Target, the BIG2 domain of the uncharacterized Bacillus subtilis protein YjdB: VKNISISPTHVIKIQDYNLPLKVGETYSVKNNSATRYWTDNQKVAEVDQNGLVTAKSKGKATITLFKGTAVFGKVYVTV

Starting antibody Fv, numbered sequentially along each chain: VH: QITLKESGPTLVKPTQTLTLTCTFSGFSLSTAGIGVSWIRQPPGKALEWLALIEFDDDKYNNPSLKSRLTVTKDTSKNQVVLTMTNMDPVDTATYYCARLNQRFTFDYWGQGTLVTVSS VL: DIQMTQSPSSLSTSVGDRVTITCRASQGIDPILAWYQQKPGKAPKLLIYETSKLQSGVASRFSGSGSGTDFTFTISSLQPEDVATYFCQQLGPNTLTFGQGTKLEIK

The predicted pose of the binder on its target:
């Protein structure tokens, strides 16, 4: 099976940061260079296709911002 | 309704350049987080990803083939074009175009077109 | 680069049986992993996305789970129409790969 090798030589990255939120609070992690947003724990924090994070329940979640298929940055959410 | 369809030659001689067009409807390639990809499958074999073109015109090619591949888009025509140079019989495959959605999933595929490379 | 190994490569079992197919990554990945069904002569069809989420219109007998390096696709009770090749597709940091596929047959 052929792998897609994604070796971004010029991907502009952001510095990762911590984001404390209260249940029900929203925060935009939108970045104009990011193409997609993903949460590893949607029960704790959701993110939409425009980068709007919604805190859902107590816990930790990591939001990953992508440029193409390369990791562009991460936001560590604590609710 | 989202559809994609591949078009182009079905028989190509070795060394020739293959040009395939993906014509799609029901979505726009200017929508954030949407891309179109080319994927091929030799008869009876696994899928091999070839190329991706994103809504913002970023392009990604399979590195094992990248010097042979060019992908372009015409958003106003809802088309993506793949060009693959120096075709060889081992490139005989069904060629698909597929939509990559905001969740990194190929949710809609064309029916595929078989391209045979032989003398 | 991350290598994907899908197992088994083929599987023959009976209607009503539980089917389990695995994809293993050579290193840990985010659970951005999808499962597809491909019937002969047809384009692949998305069944599962983000490891465990069922695509709209897909029967509930299909499911997925996993994390880290090991991901599992399950058909809870095999039906005759499930004869197909199944494969995973993953996206991790800087990689996108397809599994080799598992050919599923009845009997």
């Amino acid at each position: 099976v052929k792998n897609i090798s994604i070796s971004p030589t010029h991907v502009i990255k952001i510095q990762d940061y911590n984001l404390p939120l209260k249940v029900g609070e929203t925060y935009s992690v939108k970045n104009n260079s990011a193409t997609r947003y993903w949460t590893d724990n949607q029960k704790v924090a959701e993110v939409d296709q425009n980068g709007l994070v919604t805190a859902k329940s107590k816990g930790k979640a990591t939001i990953t911002l992508f440029k193409g298929t390369a990791v562009f940055g991460k936001v560590y959410v604590t609710v | 309704q989202i559809t994609l369809k591949e078009s182009g030659p079905t028989l190509v001689k070795p060394t020739q350049t293959l040009t395939l067009t993906c014509t799609f409807s029901g979505f726009s390639l200017s929508t954030a987080g949407i891309g179109v990809s080319w994927i091929r499958q030799p008869p009876g074999k696994a899928l091999e990803w070839l190329a991706l073109i994103e809504f913002d015109d970023d392009k990604y090619n399979n590195p094992s083939l990248k010097s042979r591949l060019t992908v372009t888009k015409d958003t106003s025509k809802n088309q993506v074009v793949l060009t693959m140079t120096n075709m060889d019989p081992v490139d005989t495959a069904t060629y698909y175009c597929a939509r990559l959605n905001q969740r990194f999933t190929f949710d809609y595929w064309g029916q595929g077109t078989l391209v045979t490379v032989s003398s | 680069d991350i290598q994907m190994t899908q197992s088994p490569s083929s599987l023959s079992t009976s209607v009503g049986d539980r089917v389990t197919i695995t994809c293993r990554a050579s290193q840990g990945i985010d659970p951005i992993l999808a499962w597809y069904q491909q019937k002969p002569g047809k384009a692949p069809k998305l069944l599962i996305y983000e490891t465990s989420k069922l695509q709209s219109g897909v029967a509930s007998r299909f499911s997925g789970s996993g994390s880290g390096t090991d991901f599992t696709f399950t058909i809870s009770s095999l039906q005759p129409e499930d004869v197909a090749t199944y494969f995973c597709q993953q996206l991790g940091p800087n990689t996108l790969t397809f599994g080799q596929g598992t050919k599923l047959e009845i009997k």

The site centres on target strand residues Thr35 to Trp38, Phe66 and Lys67, with Gln49, Gly68 and Thr69 in neighbouring loops. All structures and binding outcomes here are computed estimates, and none has been measured.

## Variant 1

Q: How do light-chain Pro31Asn and Ile32Leu fare?

A: The variant ranks far below the start. Both original CDR-L1 residues rest against target Trp38, and light-chain Ile32 also meets target Phe66. No reliable pose emerges to show what replaces these contacts.

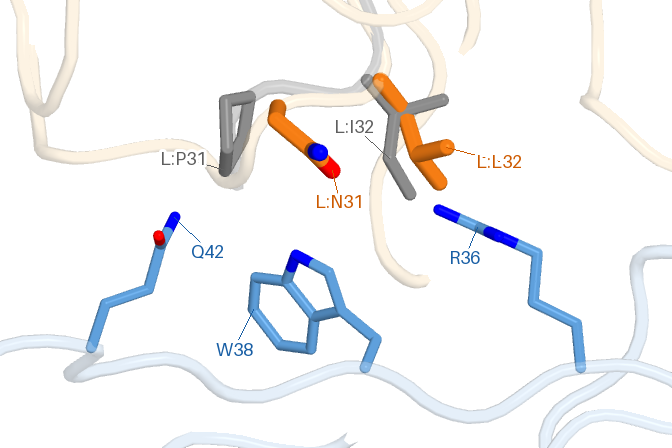
Light-chain Pro31Asn and Ile32Leu, with the old binder overlaid on the new pose, old side chains gray, new ones orange, and target Arg36, Trp38 and Gln42 blue. In every panel, a dashed line is a polar contact in that particular model; the description keeps to bonds found in a majority of the models.

## Variant 2

Q: What follows from heavy-chain Phe104Glu with light-chain Lys53Thr?

A: The pair is expected to hurt greatly. Heavy-chain Phe104 originally lies against target Arg36, Phe66 and Thr69, while light-chain Lys53 hydrogen-bonds to target Gln42. The new pose is uncertain, but a carboxylate may suit the ring's partly nonpolar surroundings poorly.

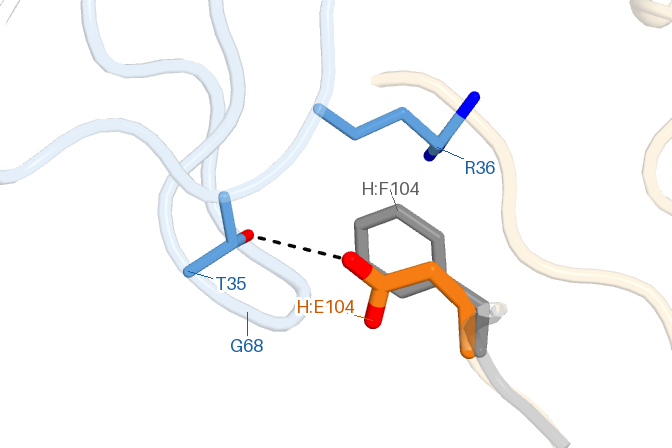
Heavy-chain Phe104Glu near target Thr35, Arg36 and Gly68, with the old binder overlaid.

## Variant 3

Q: How does CDR-H3 respond to heavy-chain Leu100Arg and Asn101Asp?

A: The design ranks far worse. Both original residues engage target Arg36, leucine by packing and asparagine through a backbone hydrogen bond. Repulsion between arginines is plausible, though there is no dependable pose to check.

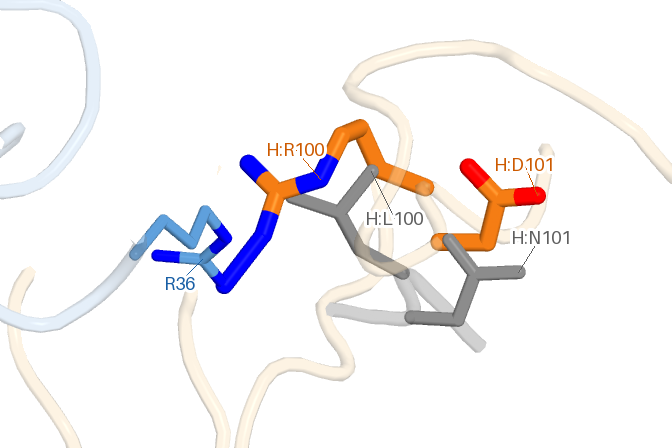
Heavy-chain Leu100Arg and Asn101Asp beside target Arg36.

## Variant 4

Q: What do heavy-chain Phe55Trp and light-chain Asp30Tyr do?

A: The rank barely moves. Tryptophan keeps the contact with target Thr35 and adds a hydrogen bond to its backbone. Tyrosine extends the packing from target Trp38 to Phe66 and Val71. Losses may offset this: light-chain Ile32 leaves target Phe66, and heavy-chain Tyr60 leaves target Gly68.

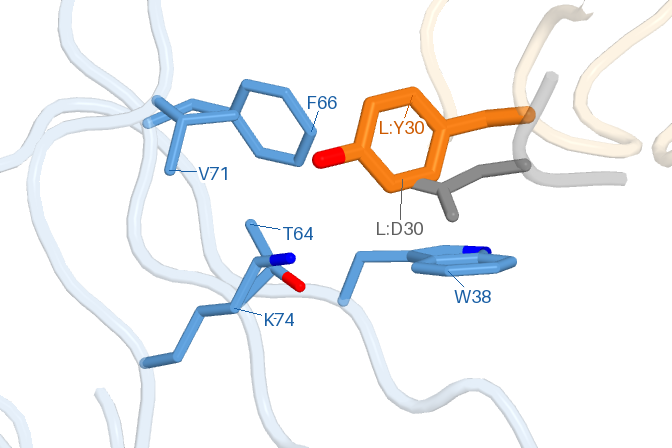
Light-chain Asp30Tyr with target Trp38, Phe66 and Val71.

## Variant 5

Q: Where do heavy-chain Glu54Gln and Phe104Asp place the design?

A: It ranks far lower. Glutamine lacks the charge for the salt bridge to target Arg36, and aspartate removes the ring lying against that arginine. Either loss could matter, and the pose is too uncertain to interpret.

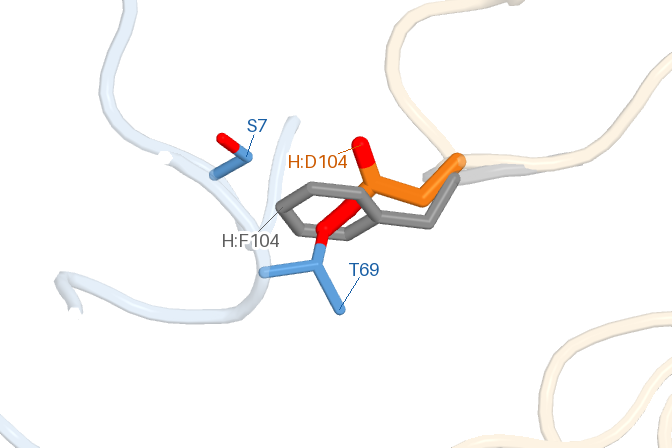
Heavy-chain Phe104Asp near target Ser7 and Thr69, with the old binder overlaid.

## Variant 6

Q: What is the effect of light-chain Thr95Arg and Leu96Ile in CDR-L3?

A: This is a better predicted binder and becomes the best design so far. The pose shifts, and light-chain position 96 trades a backbone hydrogen bond with target Ile4 for packing against Thr69. Light-chain Pro93 gains a backbone hydrogen bond to that threonine, which the new arginine only grazes. Closer engagement of this target loop may explain the gain.

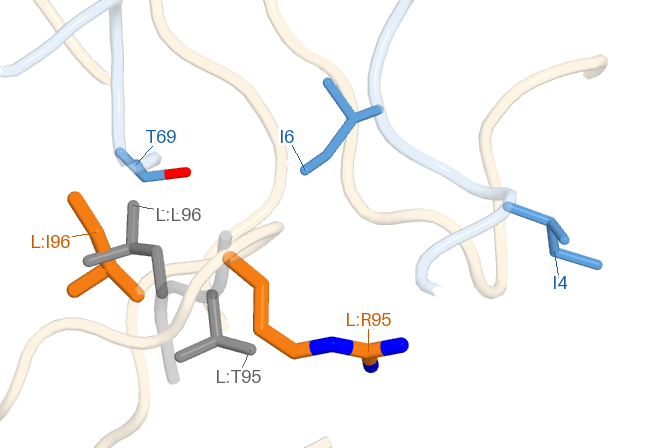
Light-chain Thr95Arg and Leu96Ile with target Ile4, Ile6 and Thr69.

## Variant 7

Q: How do heavy-chain Asp58Gln and light-chain Pro31Val compare?

A: They rank far below the best design so far. Neutral glutamine gives up the salt bridge to target Lys67, and valine meets target Phe66 where proline met Trp38. In the altered pose, light-chain Glu50 also loses its hydrogen bond to target Trp38, so several losses may contribute.

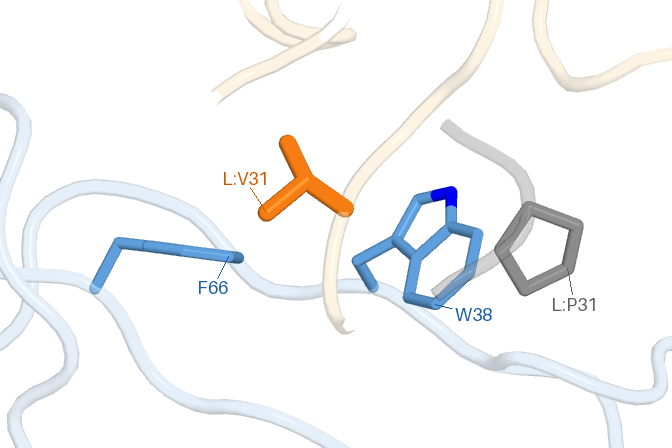
Light-chain Pro31Val near target Trp38 and Phe66, with the old binder overlaid.

## Variant 8

Q: What happens with heavy-chain Gln102Tyr and the light-chain reversion Arg95Thr?

A: The variant ranks slightly higher, and both replacements are carried forward. Tyrosine lies against target Gln49 as glutamine did, while threonine only brushes the target. The pose moves and light-chain Pro93 loses its bond to target Thr69, so the contacts leave the small gain unexplained.

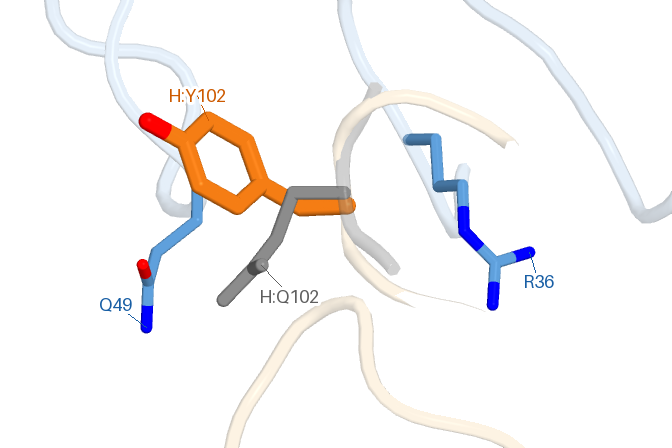
Heavy-chain Gln102Tyr with target Arg36 and Gln49.

## Variant 9

Q: How do light-chain Pro31Asn and Ile32Leu fare in this background?

A: They give a poorer predicted binder. Both positions keep their aromatic partners, but the binder shifts, and target Trp38 loses packing from light-chain Asp30 and the hydrogen bond from light-chain Glu50. The cost may therefore be indirect.

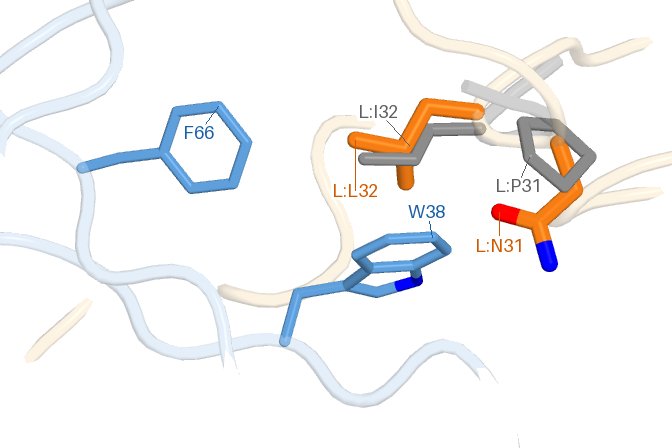
Light-chain Pro31Asn and Ile32Leu beside target Trp38 and Phe66.

## Variant 10

Q: What comes of heavy-chain Phe104Met with light-chain Thr95Arg?

A: The variant ranks about the same and is not kept. Methionine preserves the packing against target Arg36 and Phe66, suggesting that a flexible nonpolar side chain can stand in for the ring. Arginine, like threonine before it, scarcely reaches target Thr69.

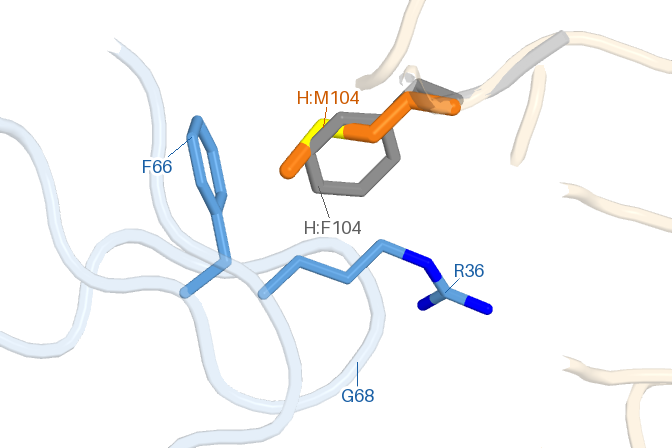
Heavy-chain Phe104Met with target Arg36, Phe66 and Gly68.

## Variant 11

Q: What is expected of heavy-chain Phe55Asn and light-chain Leu91Tyr?

A: Together they are expected to hurt slightly. Tyrosine keeps leucine's contact with target Thr69 and adds hydrogen bonds to target Arg36 and the Gly68 backbone. However, the smaller asparagine nearly loses target Thr35, and light-chain Glu50 releases target Trp38. These losses may outweigh the new bonds.

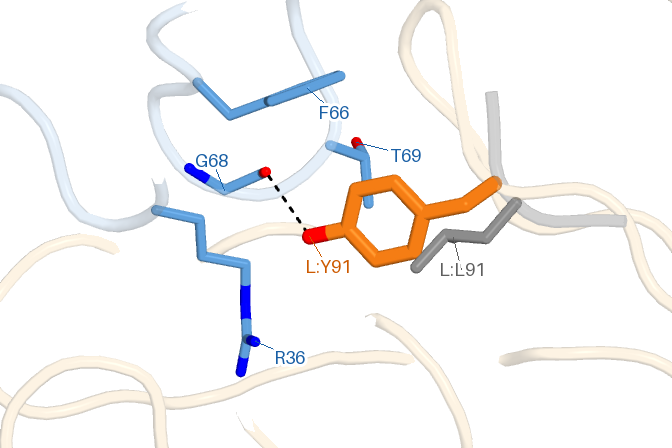
Light-chain Leu91Tyr among target Arg36, Phe66, Gly68 and Thr69.

## Variant 12

Q: How does the heavy-chain reversion Tyr102Gln fare alongside light-chain Asp30Tyr?

A: It probably ranks worse. Glutamine still meets target Gln49, and the new tyrosine covers target Trp38, Phe66 and Val71 while hydrogen-bonding to Lys74. The bond from light-chain Glu50 to target Trp38 disappears, but the contacts offer no clear explanation.

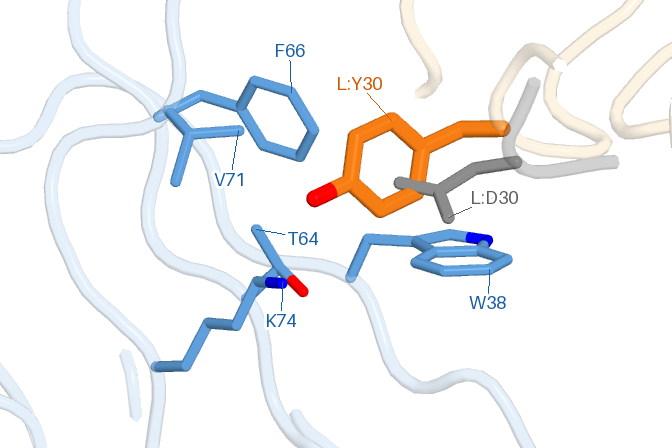
Light-chain Asp30Tyr with target Trp38, Phe66, Val71 and Lys74.

## Variant 13

Q: What do heavy-chain Phe104Tyr and light-chain Gly92Leu produce?

A: A far poorer predicted binder results. Tyrosine retains target Arg36 and Phe66 and adds a hydrogen bond to the Gly68 backbone, while leucine, like glycine, only skims target Thr69. The added bulk may displace the binder, since light-chain Asp30 leaves target Trp38, but neither replacement can be singled out.

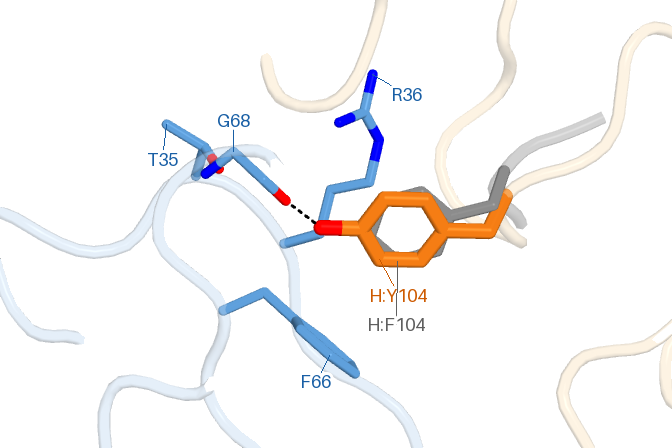
Heavy-chain Phe104Tyr with target Arg36, Phe66 and Gly68.

## Variant 14

Q: How does CDR-L1 respond to light-chain Asp30Ile and Ile32Leu?

A: The pair is expected to help, giving a new best design so far. Isoleucine reaches both target Trp38 and Phe66, where aspartate met only Trp38, and leucine maintains contact with both rings. The two nonpolar side chains may fit this aromatic patch better as the pose adjusts.

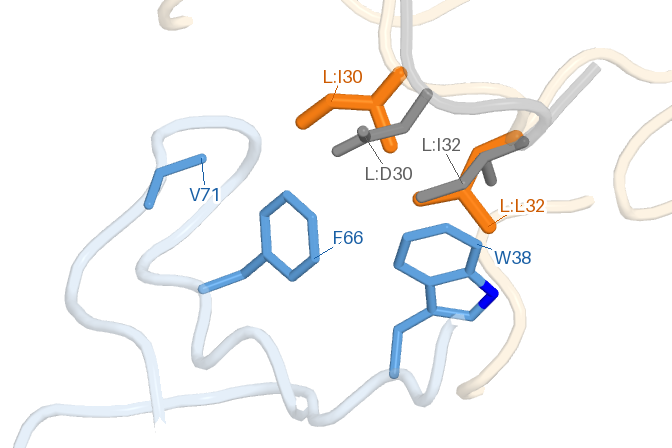
Light-chain Asp30Ile and Ile32Leu with target Trp38, Phe66 and Val71.

## Variant 15

Q: Where do heavy-chain Asp56Asn and light-chain Ile30Glu rank?

A: They rank about level and are not kept. Heavy-chain position 56 stays on the fringe of the interface. Glutamate swaps packing against target Trp38 and Phe66 for a salt bridge to Lys74, which may compensate, even though light-chain Glu50 loses its bond to target Trp38.

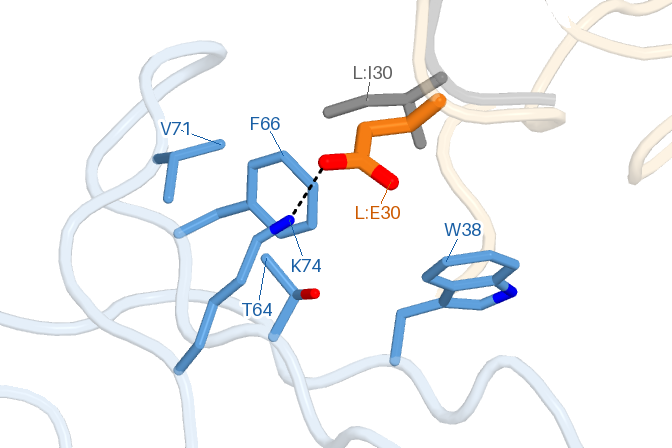
Light-chain Ile30Glu with target Trp38, Phe66 and Lys74.

## Variant 16

Q: What follows from heavy-chain Phe55Tyr and light-chain Pro31Asn?

A: Predicted binding is essentially unchanged, and the best design so far stands. Tyrosine keeps a ring against target Thr35, and asparagine takes over proline's contact with target Trp38. Light-chain Asn31 with Leu32 thus appears tolerable here, unlike in earlier backgrounds.

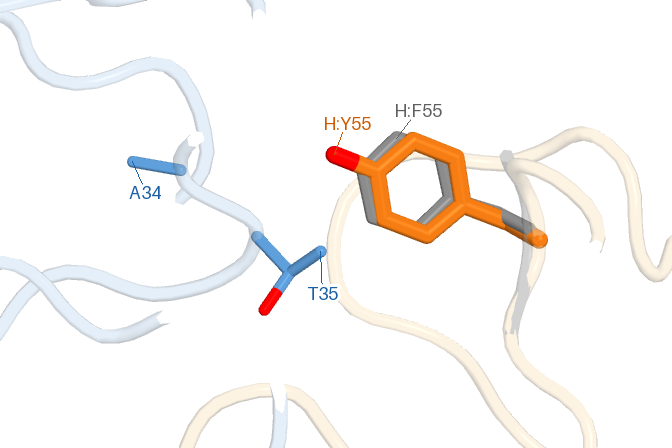
Heavy-chain Phe55Tyr beside target Ala34 and Thr35.

## Variant 17

Q: What is the effect of heavy-chain Ala32Asn and Asn61Gln?

A: The rank is similar, and neither is carried forward. The new asparagine keeps alanine's backbone hydrogen bond to target Gln49 and adds a bond to Asn50, perhaps merely replacing bonds to water. Heavy-chain position 61 has no lasting target contact before or after.

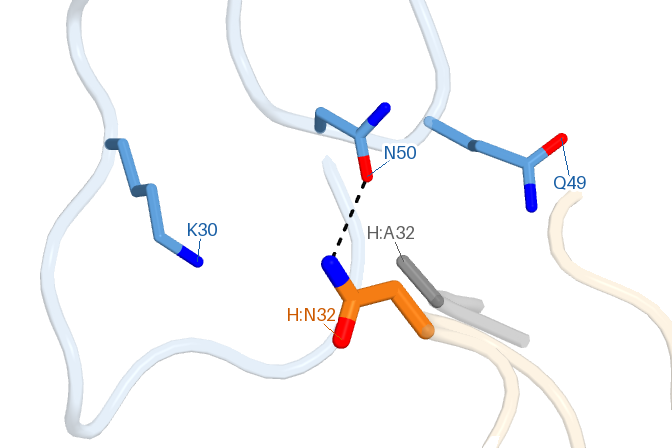
Heavy-chain Ala32Asn near target Lys30, Gln49 and Asn50.

## Variant 18

Q: What if heavy-chain Asn61Gln comes with heavy-chain Gly33Asp?

A: This variant ranks far lower. Because Asn61Gln also appears in the neutral variant 17, Gly33Asp is the likelier cause. Its backbone hydrogen bond to target Arg36 survives, but heavy-chain Tyr60 loses its bond to target Gly68, as in variant 17, and light-chain Ile96 leaves target Thr69. Glycine's position may lack room for a charged side chain.

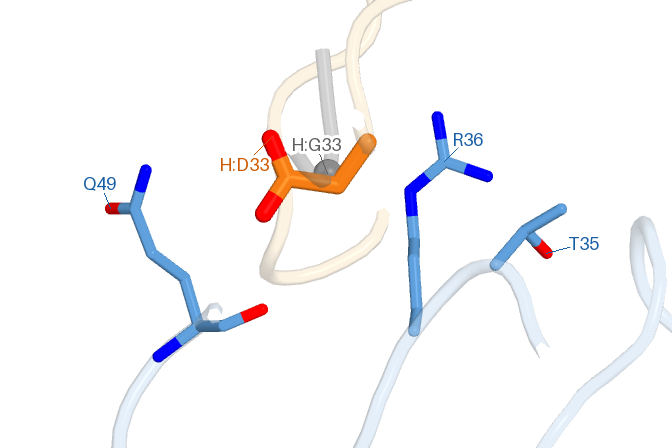
Heavy-chain Gly33Asp with target Thr35, Arg36 and Gln49.

## The overall best design

Variant 14 is the best and ranks far above the start. It carries heavy-chain Gln102Tyr and light-chain Asp30Ile, Ile32Leu and Leu96Ile.

Its sequence: VH: QITLKESGPTLVKPTQTLTLTCTFSGFSLSTAGIGVSWIRQPPGKALEWLALIEFDDDKYNNPSLKSRLTVTKDTSKNQVVLTMTNMDPVDTATYYCARLNYRFTFDYWGQGTLVTVSS VL: DIQMTQSPSSLSTSVGDRVTITCRASQGIIPLLAWYQQKPGKAPKLLIYETSKLQSGVASRFSGSGSGTDFTFTISSLQPEDVATYFCQQLGPNTITFGQGTKLEIK

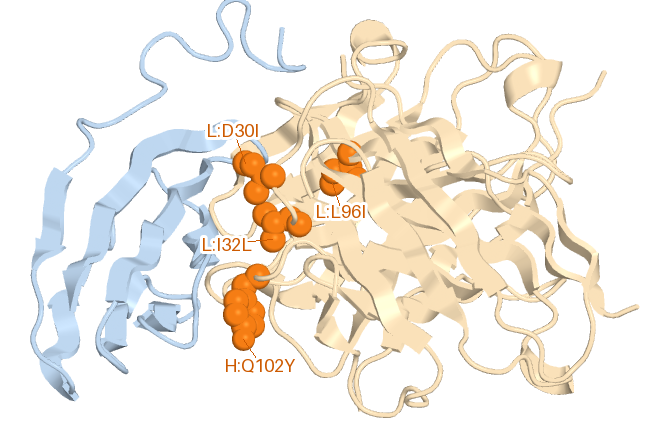
The final complex, with the target pale blue, the binder pale orange and side chains that differ from the start as orange spheres.

## What this target wants

The predictions favor surrounding target Arg36 with acidic heavy-chain Glu54, nonpolar heavy-chain Leu100 and Phe104 (or methionine), and backbone hydrogen bonds from heavy-chain Gly33 and Asn101. They also favor heavy-chain Asp58 opposite target Lys67 and an aromatic ring at heavy-chain position 55 against target Thr35.

The favored light chain covers target Trp38 and Phe66 with its Ile30 and Leu32, although glutamate at position 30 appears comparable when it reaches target Lys74. Light-chain Ile96 and the CDR-L3 backbone hold target Thr69.

The predictions disfavor variants that put an acid at heavy-chain position 33 or 104, charge heavy-chain positions 100 and 101, neutralize heavy-chain Glu54 or Asp58, or enlarge heavy-chain Phe104 and light-chain Gly92 together. Since all replacements come in pairs, single-position preferences remain inferences. Extra contacts alone do not ensure a higher rank, especially when existing ones are lost.